Researcher: The target is a DUF5615 domain-containing protein from Desulfuromonadales.

Target sequence: MKPASKVLTDENVSPRVVAFLRSSGFDVYDIKEQGLFGLADREVLALAQTEQRFVITHDADFGMLAINQGMPFTAIIYIRLRNLSPAAVINVINRFLQTEVDIATGMLVVIEEDRIRVRTL

Starting antibody Fv, each chain numbered sequentially: VH: EVKLEESGGGLVQPGGSMKLSCVASGFTSDNVTINWVRQSPEKGLEWVAEIFLLTPIEVTYYAESVKGRFTISSDKSKRSVYLQMNNLRAEDTGIYFCSLLDDELLYWGQGTLVTVSS VL: QAVVTQESALTTSPGETVTLTCRSSTGAIKSTHNVNWVQEKPDHLFTGLIGGTTKRLPGVPARFSGSLIGDKAALTITGAQTDDEAIYFCALDTNDGWVFGGGTKLTVL

This is the structural model for those sequences.
């Protein structure tokens, strides 16, 4: 994933993670900064598609919406960790950024402690 | 073995400035977080600031009580992290600890005393 | 902003098992959180005991263990010793930064 990519961070993504993404060069649209608390997941996904942004989330439901219900999306980056503390999330995303994996439209990317799984839909 | 050594504390007048240093070594992860945490009788332990030492970037984050007055920075060649404290107030008085997060584990230094008093 | 609450004081005896607890105002502490336990001895000597909620730091005696009990994090000392008399802090890595409890003063008589 390239720096300067446009991303949307879900309500549950820590402000410390948002700060990290911006320091890494991402154009971040953060749901919390916009005052958009309590949006349903399908509303968040629809907004991200309208903004042509990759969704970054801790919530498996975005993948379900894309796969099972066929909702349009740009890309989904699902952070699936046993430890979801902001430090752990930042470390995992930083390792992913070092791998030169290029994210394209239609990808569901699952980032875990020791692996990255990519599914193109 | 993780080792942390703080220095630079002392007595300072309100409105003054002070720079703390932390030398860190012995950690195994390529990416660690260094925190400044202070202790006072009135507030107990209070997190102040962090710096994520990531490759190729560094990311900082601050407690609301110190934003705009304190700046955390690093010099990797010296294995050092610094806390620049400006416009100091009496309530900034305390023992300042450098704390290193390696993976999920917090390690602690010995602390350095900062006294802000007329 | 989260508030972390601990017992202010507990008393135990050598050889006894004692459990200290840590509660967050923002909800249950879960396995996805990172809780650390830190021991303070005179003069402000801080030693990390537990991180990742359950993992002992290197060199920490096996009598110290971390767990989740209901909605709380817990530090259990199995077979307390007189030199375990100290103040024990719970630290929680929250979305807005680390938050520390007020500390539990453990007396061993």
């Amino acid at each position: 994933m390239k720096p300067a990519s446009k991303v949307l961070t879900d309500e549950n993504v820590s402000p410390r993670v948002v700060a990290f993404l911006r320091s890494s060069g991402f154009d971040v649209y953060d749901i919390k900064e916009q005052g958009l608390f309590g949006l349903a997941d399908r509303e968040v996904l629809a907004l991200a598609q309208t903004e042509q942004r990759f969704v970054i989330t801790h919530d498996a439901d975005f993948g379900m919406l894309a796969i099972n219900q066929g909702m349009p999306f740009t890309a989904i980056i699902y952070i699936r960790l046993r430890n979801l503390s902001p430090a752990a999330v930042i470390n995992v995303i930083n390792r992913f950024l070092q791998t030169e994996v290029d994210i394209a439209t239609g990808m569901l990317v699952v980032i875990e402690e020791d692996r990255i799984r990519v599914r193109t839909l | 073995e993780v080792k942390l050594e703080e220095s630079g504390g002392g007595l300072v007048q309100p409105g003054g400035s002070m720079k703390l240093s932390c030398v860190a070594s012995g950690f195994t992860s390529d990416n660690v977080t260094i925190n400044w945490v202070r202790q006072s009788p009135e507030k107990g332990l209070e997190w102040v600031a962090e710096i994520f030492l990531l490759t190729p970037i560094e990311v900082t984050y601050y407690a609301e009580s110190v934003k705009g007055r304190f700046t955390i920075s690093s010099d990797k060649s010296k294995r050092s992290v610094y806390l620049q404290m400006n416009n100091l107030r009496a309530e900034d008085t305390g023992i300042y600890f450098c704390s290193l997060l390696d993976d999920e584990l917090l390690y602690w230094g010995q602390g350095t005393l900062v006294t802000v008093s007329s | 902003q989260a508030v972390v609450t601990q017992e202010s004081a507990l008393t135990t005896s050598p050889g006894e098992t004692v459990t200290l607890t840590c509660r967050s105002s923002t909800g249950a502490i879960k396995s996805t959180h990172n809780v650390n336990w830190v021991q303070e001895k005179p003069d402000h000597l801080f030693t990390g005991l537990i991180g990742g909620t359950t993992k002992r730091l290197p060199g920490v005696p096996a009598r110290f263990s971390g767990s989740l009990i209901g909605d709380k994090a817990a530090l259990t000392i199995t077979g307390a010793q007189t030199d375990d008399e100290a103040i024990y802090f719970c630290a929680l890595d929250t979305n807005d930064g680390w938050v520390f409890g007020g500390g539990t003063k453990l007396t061993v008589l």

Modeller: All structures here, and every verdict on stronger, weaker or unchanged binding, are computed rather than measured.

Researcher: What happens with phenylalanine in place of heavy Leu54 and asparagine in place of heavy Thr55, both in CDR-H2?

Modeller: The variant is predicted to bind much more weakly. Leu54 rests against the target's Phe20, Ile90 and Asn94, whereas phenylalanine finds no stable contact, perhaps because its ring fits poorly. Asn55 hydrogen-bonds to target Asn94, but Thr55's backbone bond to Gln98 is gone.

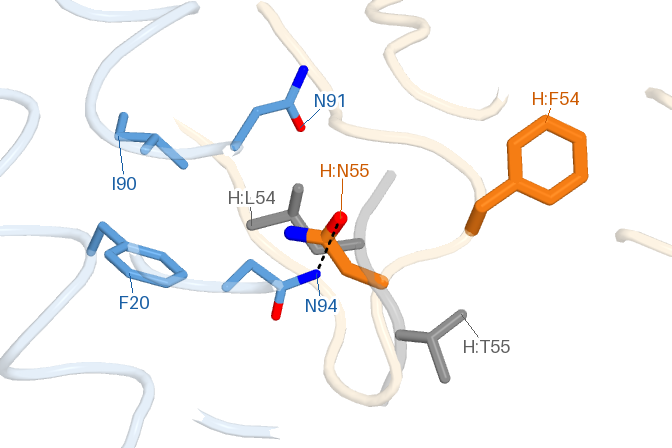
Phenylalanine at heavy 54 and asparagine at heavy 55 near target Phe20, Ile90 and Asn94, with old side chains gray, new ones orange and target residues blue. The close-ups each come from a single predicted structure, whose polar contacts are dashed; some don't hold up in repeat predictions, and the text doesn't count them.

Researcher: And threonine in place of heavy Ile57, with valine in place of light Trp98?

Modeller: Predicted binding is far weaker. Ile57 covers the target's Phe20, Ser23 and Ser24, while the smaller, polar threonine only grazes Ser23. Valine loses tryptophan's faint contact with target Arg16. Either mutation could be responsible.

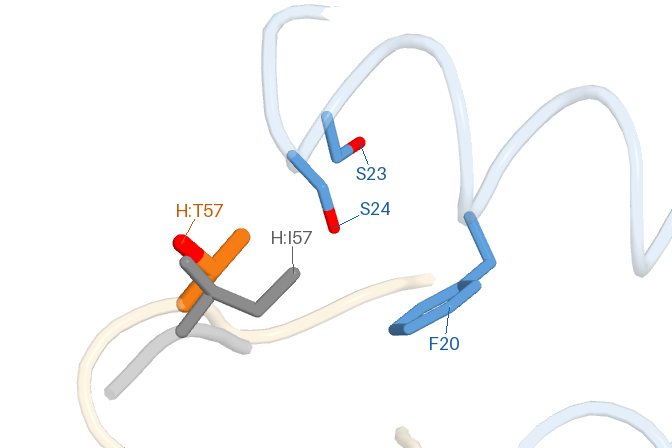
Threonine at heavy 57, with target Phe20, Ser23 and Ser24.

Researcher: What about methionine in place of heavy Leu101 and alanine in place of light Asp96?

Modeller: This pair is also expected to bind much more weakly. Both leucine and methionine just brush target Ala87. Alanine removes a negative charge near target Arg16, and light Asn95 loses its backbone hydrogen bond to target Ser14. Both losses may matter.

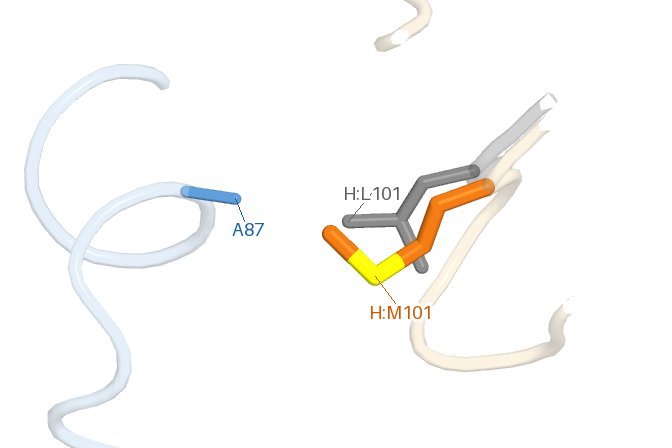
Methionine at heavy 101, with target Ala87.

Researcher: Histidine in place of light Asn34, in CDR-L1?

Modeller: It is predicted to bind far more weakly. Histidine presses against the target's Asn83 and Ser85, which asparagine hardly reaches, while heavy Thr55 loses its bond to target Gln98. The contacts don't readily explain so large a drop.

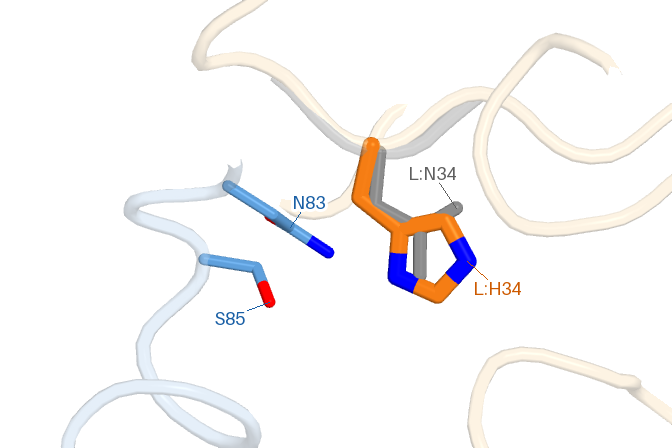
Histidine at light 34, with target Asn83 and Ser85.

Researcher: How does tyrosine in place of heavy Leu54 fare?

Modeller: Much weaker binding is predicted. Tyrosine makes a backbone hydrogen bond to target Asn94 but gives up leucine's packing, and heavy Ile57 loses the target's Phe20 and Ser23. New contacts with target Asn91 and Arg95 don't compensate. Together with the phenylalanine variant, this suggests the patch suits a compact aliphatic side chain better than a ring.

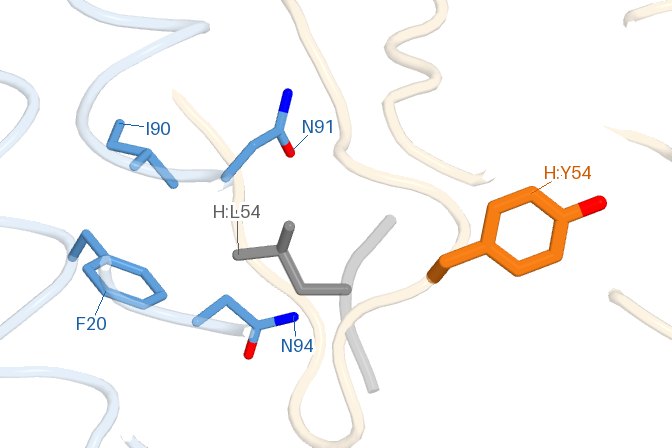
Tyrosine at heavy 54, with target Phe20, Ile90 and Asn94.

Researcher: Threonine in place of heavy Asn31, plus arginine in place of light Trp98?

Modeller: The variant is predicted to bind far more weakly, and cannot be placed reliably on the target. In the current lead, Asn31 skims target Asn91 and Asn94, and Trp98 skims Arg16. An arginine there might repel target Arg16, but that is conjecture.

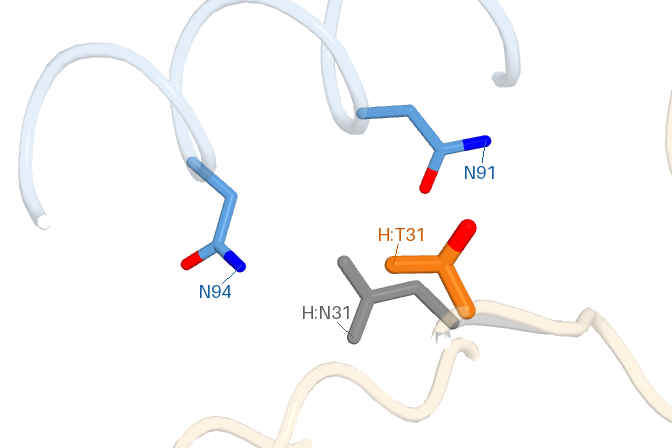
Threonine at heavy 31, overlaid on the earlier pose near target Asn91 and Asn94.

Researcher: Alanine in place of heavy Thr55, with asparagine in place of light Asp93?

Modeller: Predicted binding falls sharply, and the pose is uncertain. Asp93 forms a salt bridge with target Arg16, which neutral asparagine cannot keep. That is a plausible cause, though alanine could also disturb Thr55's backbone bonds to target Asn94 and Gln98.

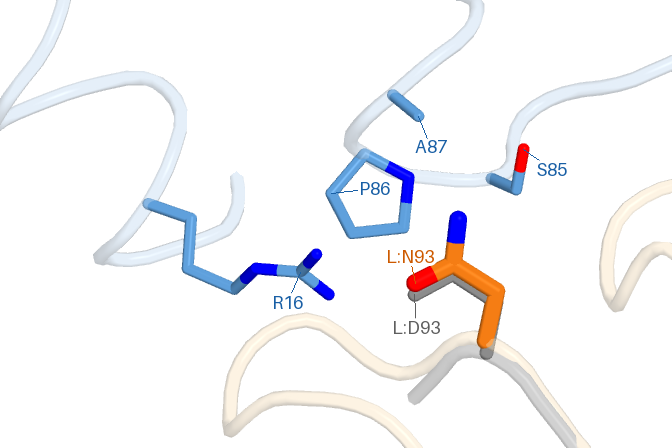
Asparagine at light 93, overlaid on the earlier pose near target Arg16 and Ser85.

Researcher: Lysine in place of light Asn95 and aspartate in place of light Gly97, both in CDR-L3?

Modeller: Binding is predicted to stay about the same. Lysine keeps the backbone bond to target Ser14 and reaches Asn12, while aspartate, like glycine, scarcely meets Arg16. Heavy-chain contacts lost at target Asn94 and Gln98 may offset any gain. The starting design remains the current lead.

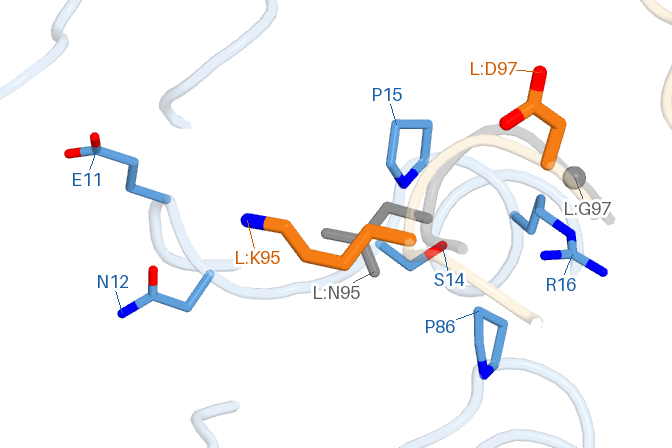
Lysine at light 95 and aspartate at light 97, with target Asn12, Ser14 and Arg16.

Researcher: Asparagine in place of heavy Pro56?

Modeller: This variant is predicted to bind more tightly and becomes the current lead. Proline only grazes target Gln98, whereas asparagine hydrogen-bonds to it, as heavy Thr55's bond to that residue disappears. Nearby packing shifts too, so the gain may come from the polar amide, a less constrained loop, or both.

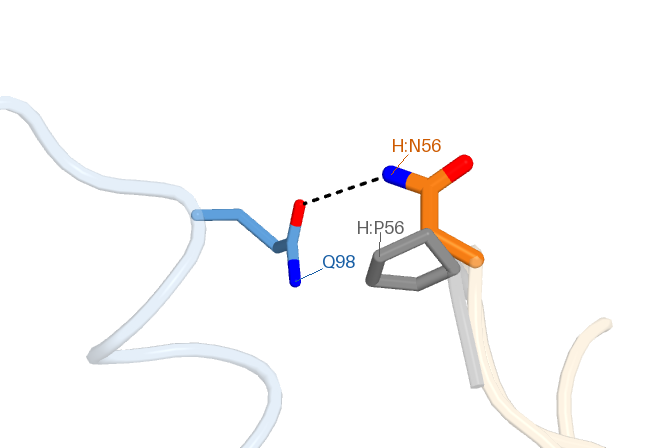
Asparagine at heavy 56, with target Gln98.

Researcher: On that background, aspartate in place of heavy Asn31 and glutamate in place of light Gly97?

Modeller: The pair is predicted to bind more tightly, and both mutations enter the current lead. Asp31 lies loosely by the target's Asn91, Asn94 and Arg95, and Glu97 by Arg16. Neither forms a salt bridge, though longer-range attraction to the arginines could help. Heavy Thr55 also gains a backbone bond to target Asn94.

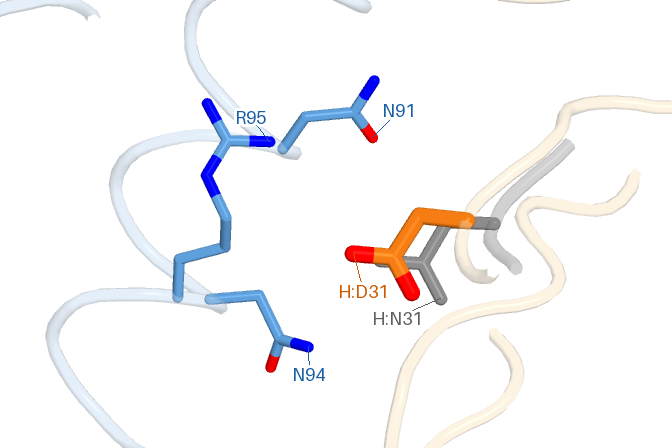
Aspartate at heavy 31, with target Asn91, Asn94 and Arg95.

Researcher: Aspartate in place of heavy Asn56, and asparagine in place of light Asp96?

Modeller: Far weaker binding is expected, with no trustworthy pose. Position 56 loses the amide that bonds to target Gln98, and position 96 loses its charge near target Arg16. Their effects can't be separated.

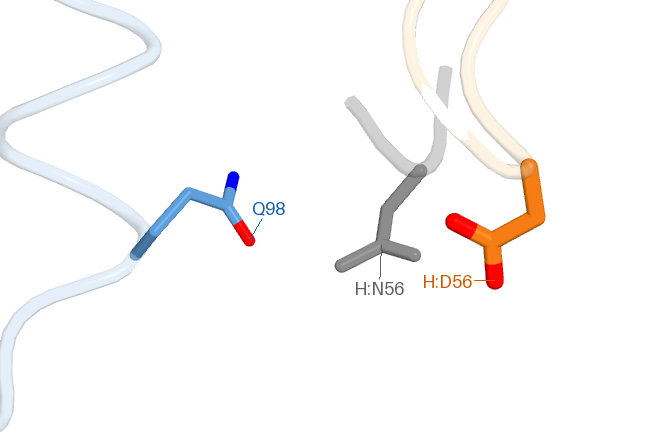
Aspartate at heavy 56, overlaid on the earlier pose near target Gln98.

Researcher: Asparagine in place of heavy Asp31, with histidine in place of light Asn95?

Modeller: Predicted binding is essentially unchanged, so the current lead stands. Histidine keeps the backbone bond to target Ser14 and lies against Leu84 and Pro86. Asn31 bonds to target Asn91, but heavy Thr55 and Asn56 lose their bonds to target Asn94 and Gln98.

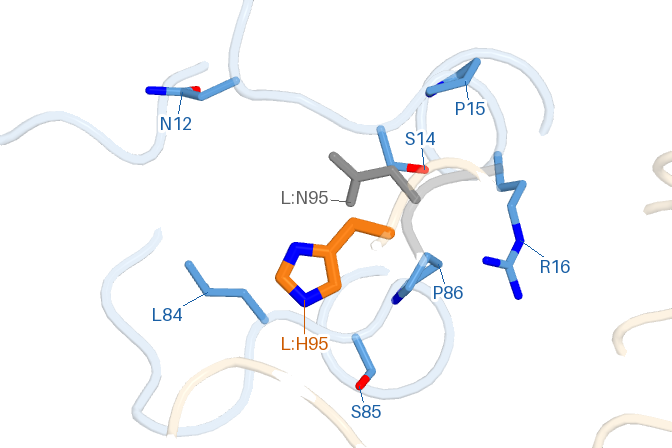
Histidine at light 95, with target Ser14, Leu84 and Pro86.

Researcher: And asparagine in place of heavy Asp31 alone?

Modeller: It is predicted to bind about as well, and Asp31 stays. Asparagine loses the slight contact with target Arg95, and heavy Leu54 loses target Asn94. This charge seems dispensable, which points to light Glu97 as the likelier source of the earlier gain.

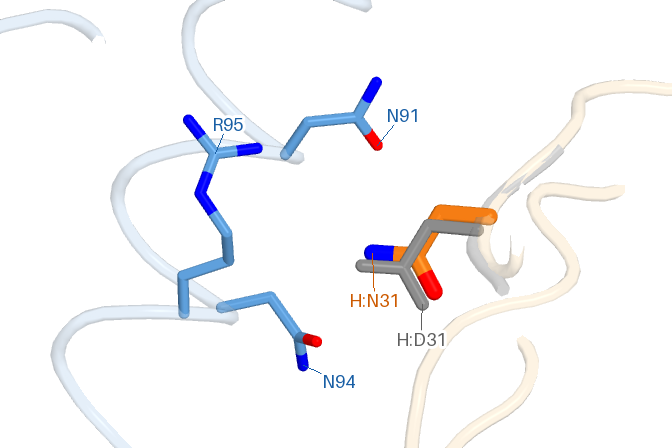
Asparagine at heavy 31, with target Asn91, Asn94 and Arg95.

Researcher: Serine in place of light Asp93 and tyrosine in place of light Asp96?

Modeller: The variant is predicted to bind much more weakly and has no dependable pose. Two acids near target Arg16 go at once, including a salt-bridge partner. Every variant lacking either aspartate fares badly, although each carries a second mutation.

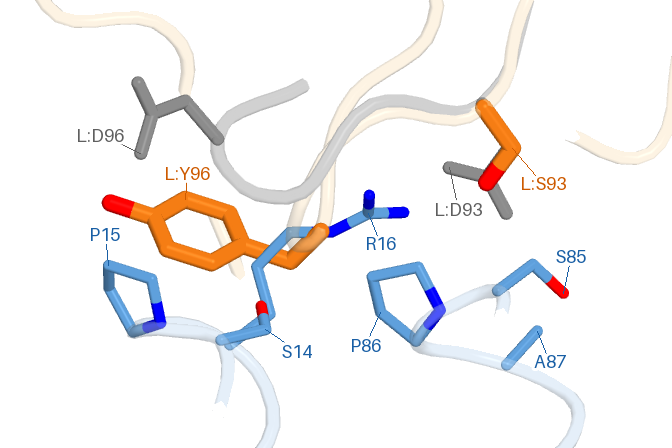
Serine at light 93 and tyrosine at light 96, overlaid on the earlier pose near target Pro15 and Arg16.

Researcher: Tyrosine in place of heavy Glu104, in CDR-H3, with histidine in place of light Asn95?

Modeller: Tighter binding is predicted, making this the current lead. Tyrosine trades glutamate's hydrogen bond to target Asn83 for broader packing across Asn83, Ser85 and Ala88. Histidine again meets target Leu84 and Pro86, and heavy Asn56 switches its bond from target Gln98 to Asn94. Since His95 brings no gain in its other variant, tyrosine is the likelier contributor, though it never appears alone.

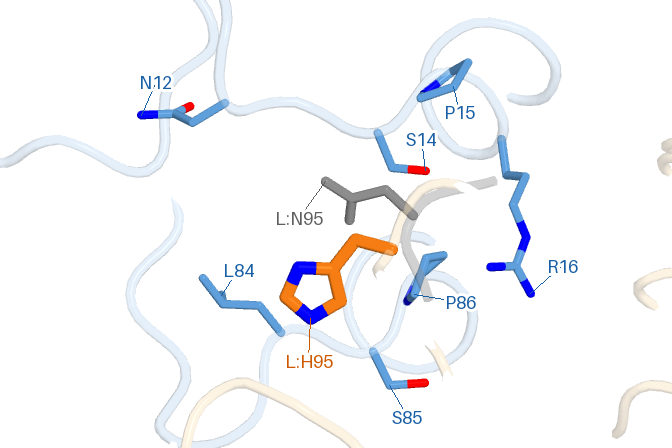
Histidine at light 95, with target Ser14, Leu84 and Pro86.

Researcher: Which design is best overall?

Modeller: That last variant, which is predicted to bind far more tightly than the start, with a confidently modelled interface. It carries heavy Asp31, Asn56 and Tyr104, and light His95 and Glu97.

Its sequence: VH: EVKLEESGGGLVQPGGSMKLSCVASGFTSDDVTINWVRQSPEKGLEWVAEIFLLTNIEVTYYAESVKGRFTISSDKSKRSVYLQMNNLRAEDTGIYFCSLLDDYLLYWGQGTLVTVSS VL: QAVVTQESALTTSPGETVTLTCRSSTGAIKSTHNVNWVQEKPDHLFTGLIGGTTKRLPGVPARFSGSLIGDKAALTITGAQTDDEAIYFCALDTHDEWVFGGGTKLTVL

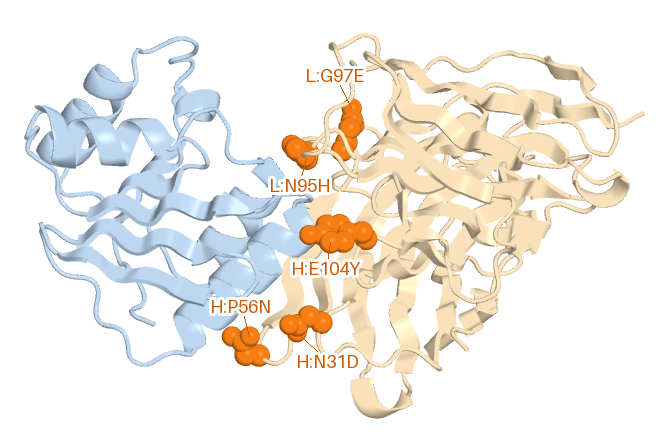
The final complex, with the target pale blue, the binder pale orange and side chains that differ from the start as orange spheres.

Researcher: What does this target want from a binder?

Modeller: The predictions favor acids around the target's Arg16: heavy Glu50 and light Asp93 as salt-bridge partners, with light Asp96 and Glu97 nearby. The target's helical face, including Ala19, Phe20, Ala87 and Ile90, suits hydrophobic packing from heavy Phe52, Leu54, Val59 and Tyr61, with heavy Ile57 at Ser23. A neutral amide at heavy 56 suits target Asn94 and Gln98, and an aromatic at heavy 104 appears to suit Asn83, Ser85 and Ala88. Light Thr32, His33 and His95 add backbone hydrogen bonds to the target's loops, with position 95 tolerating several side chains.

The predictions argue against aromatics at heavy 54 and histidine at light 34. Less certainly, because those mutations come in pairs, they disfavor shrinking heavy Ile57, replacing light Trp98 or removing the acids near target Arg16.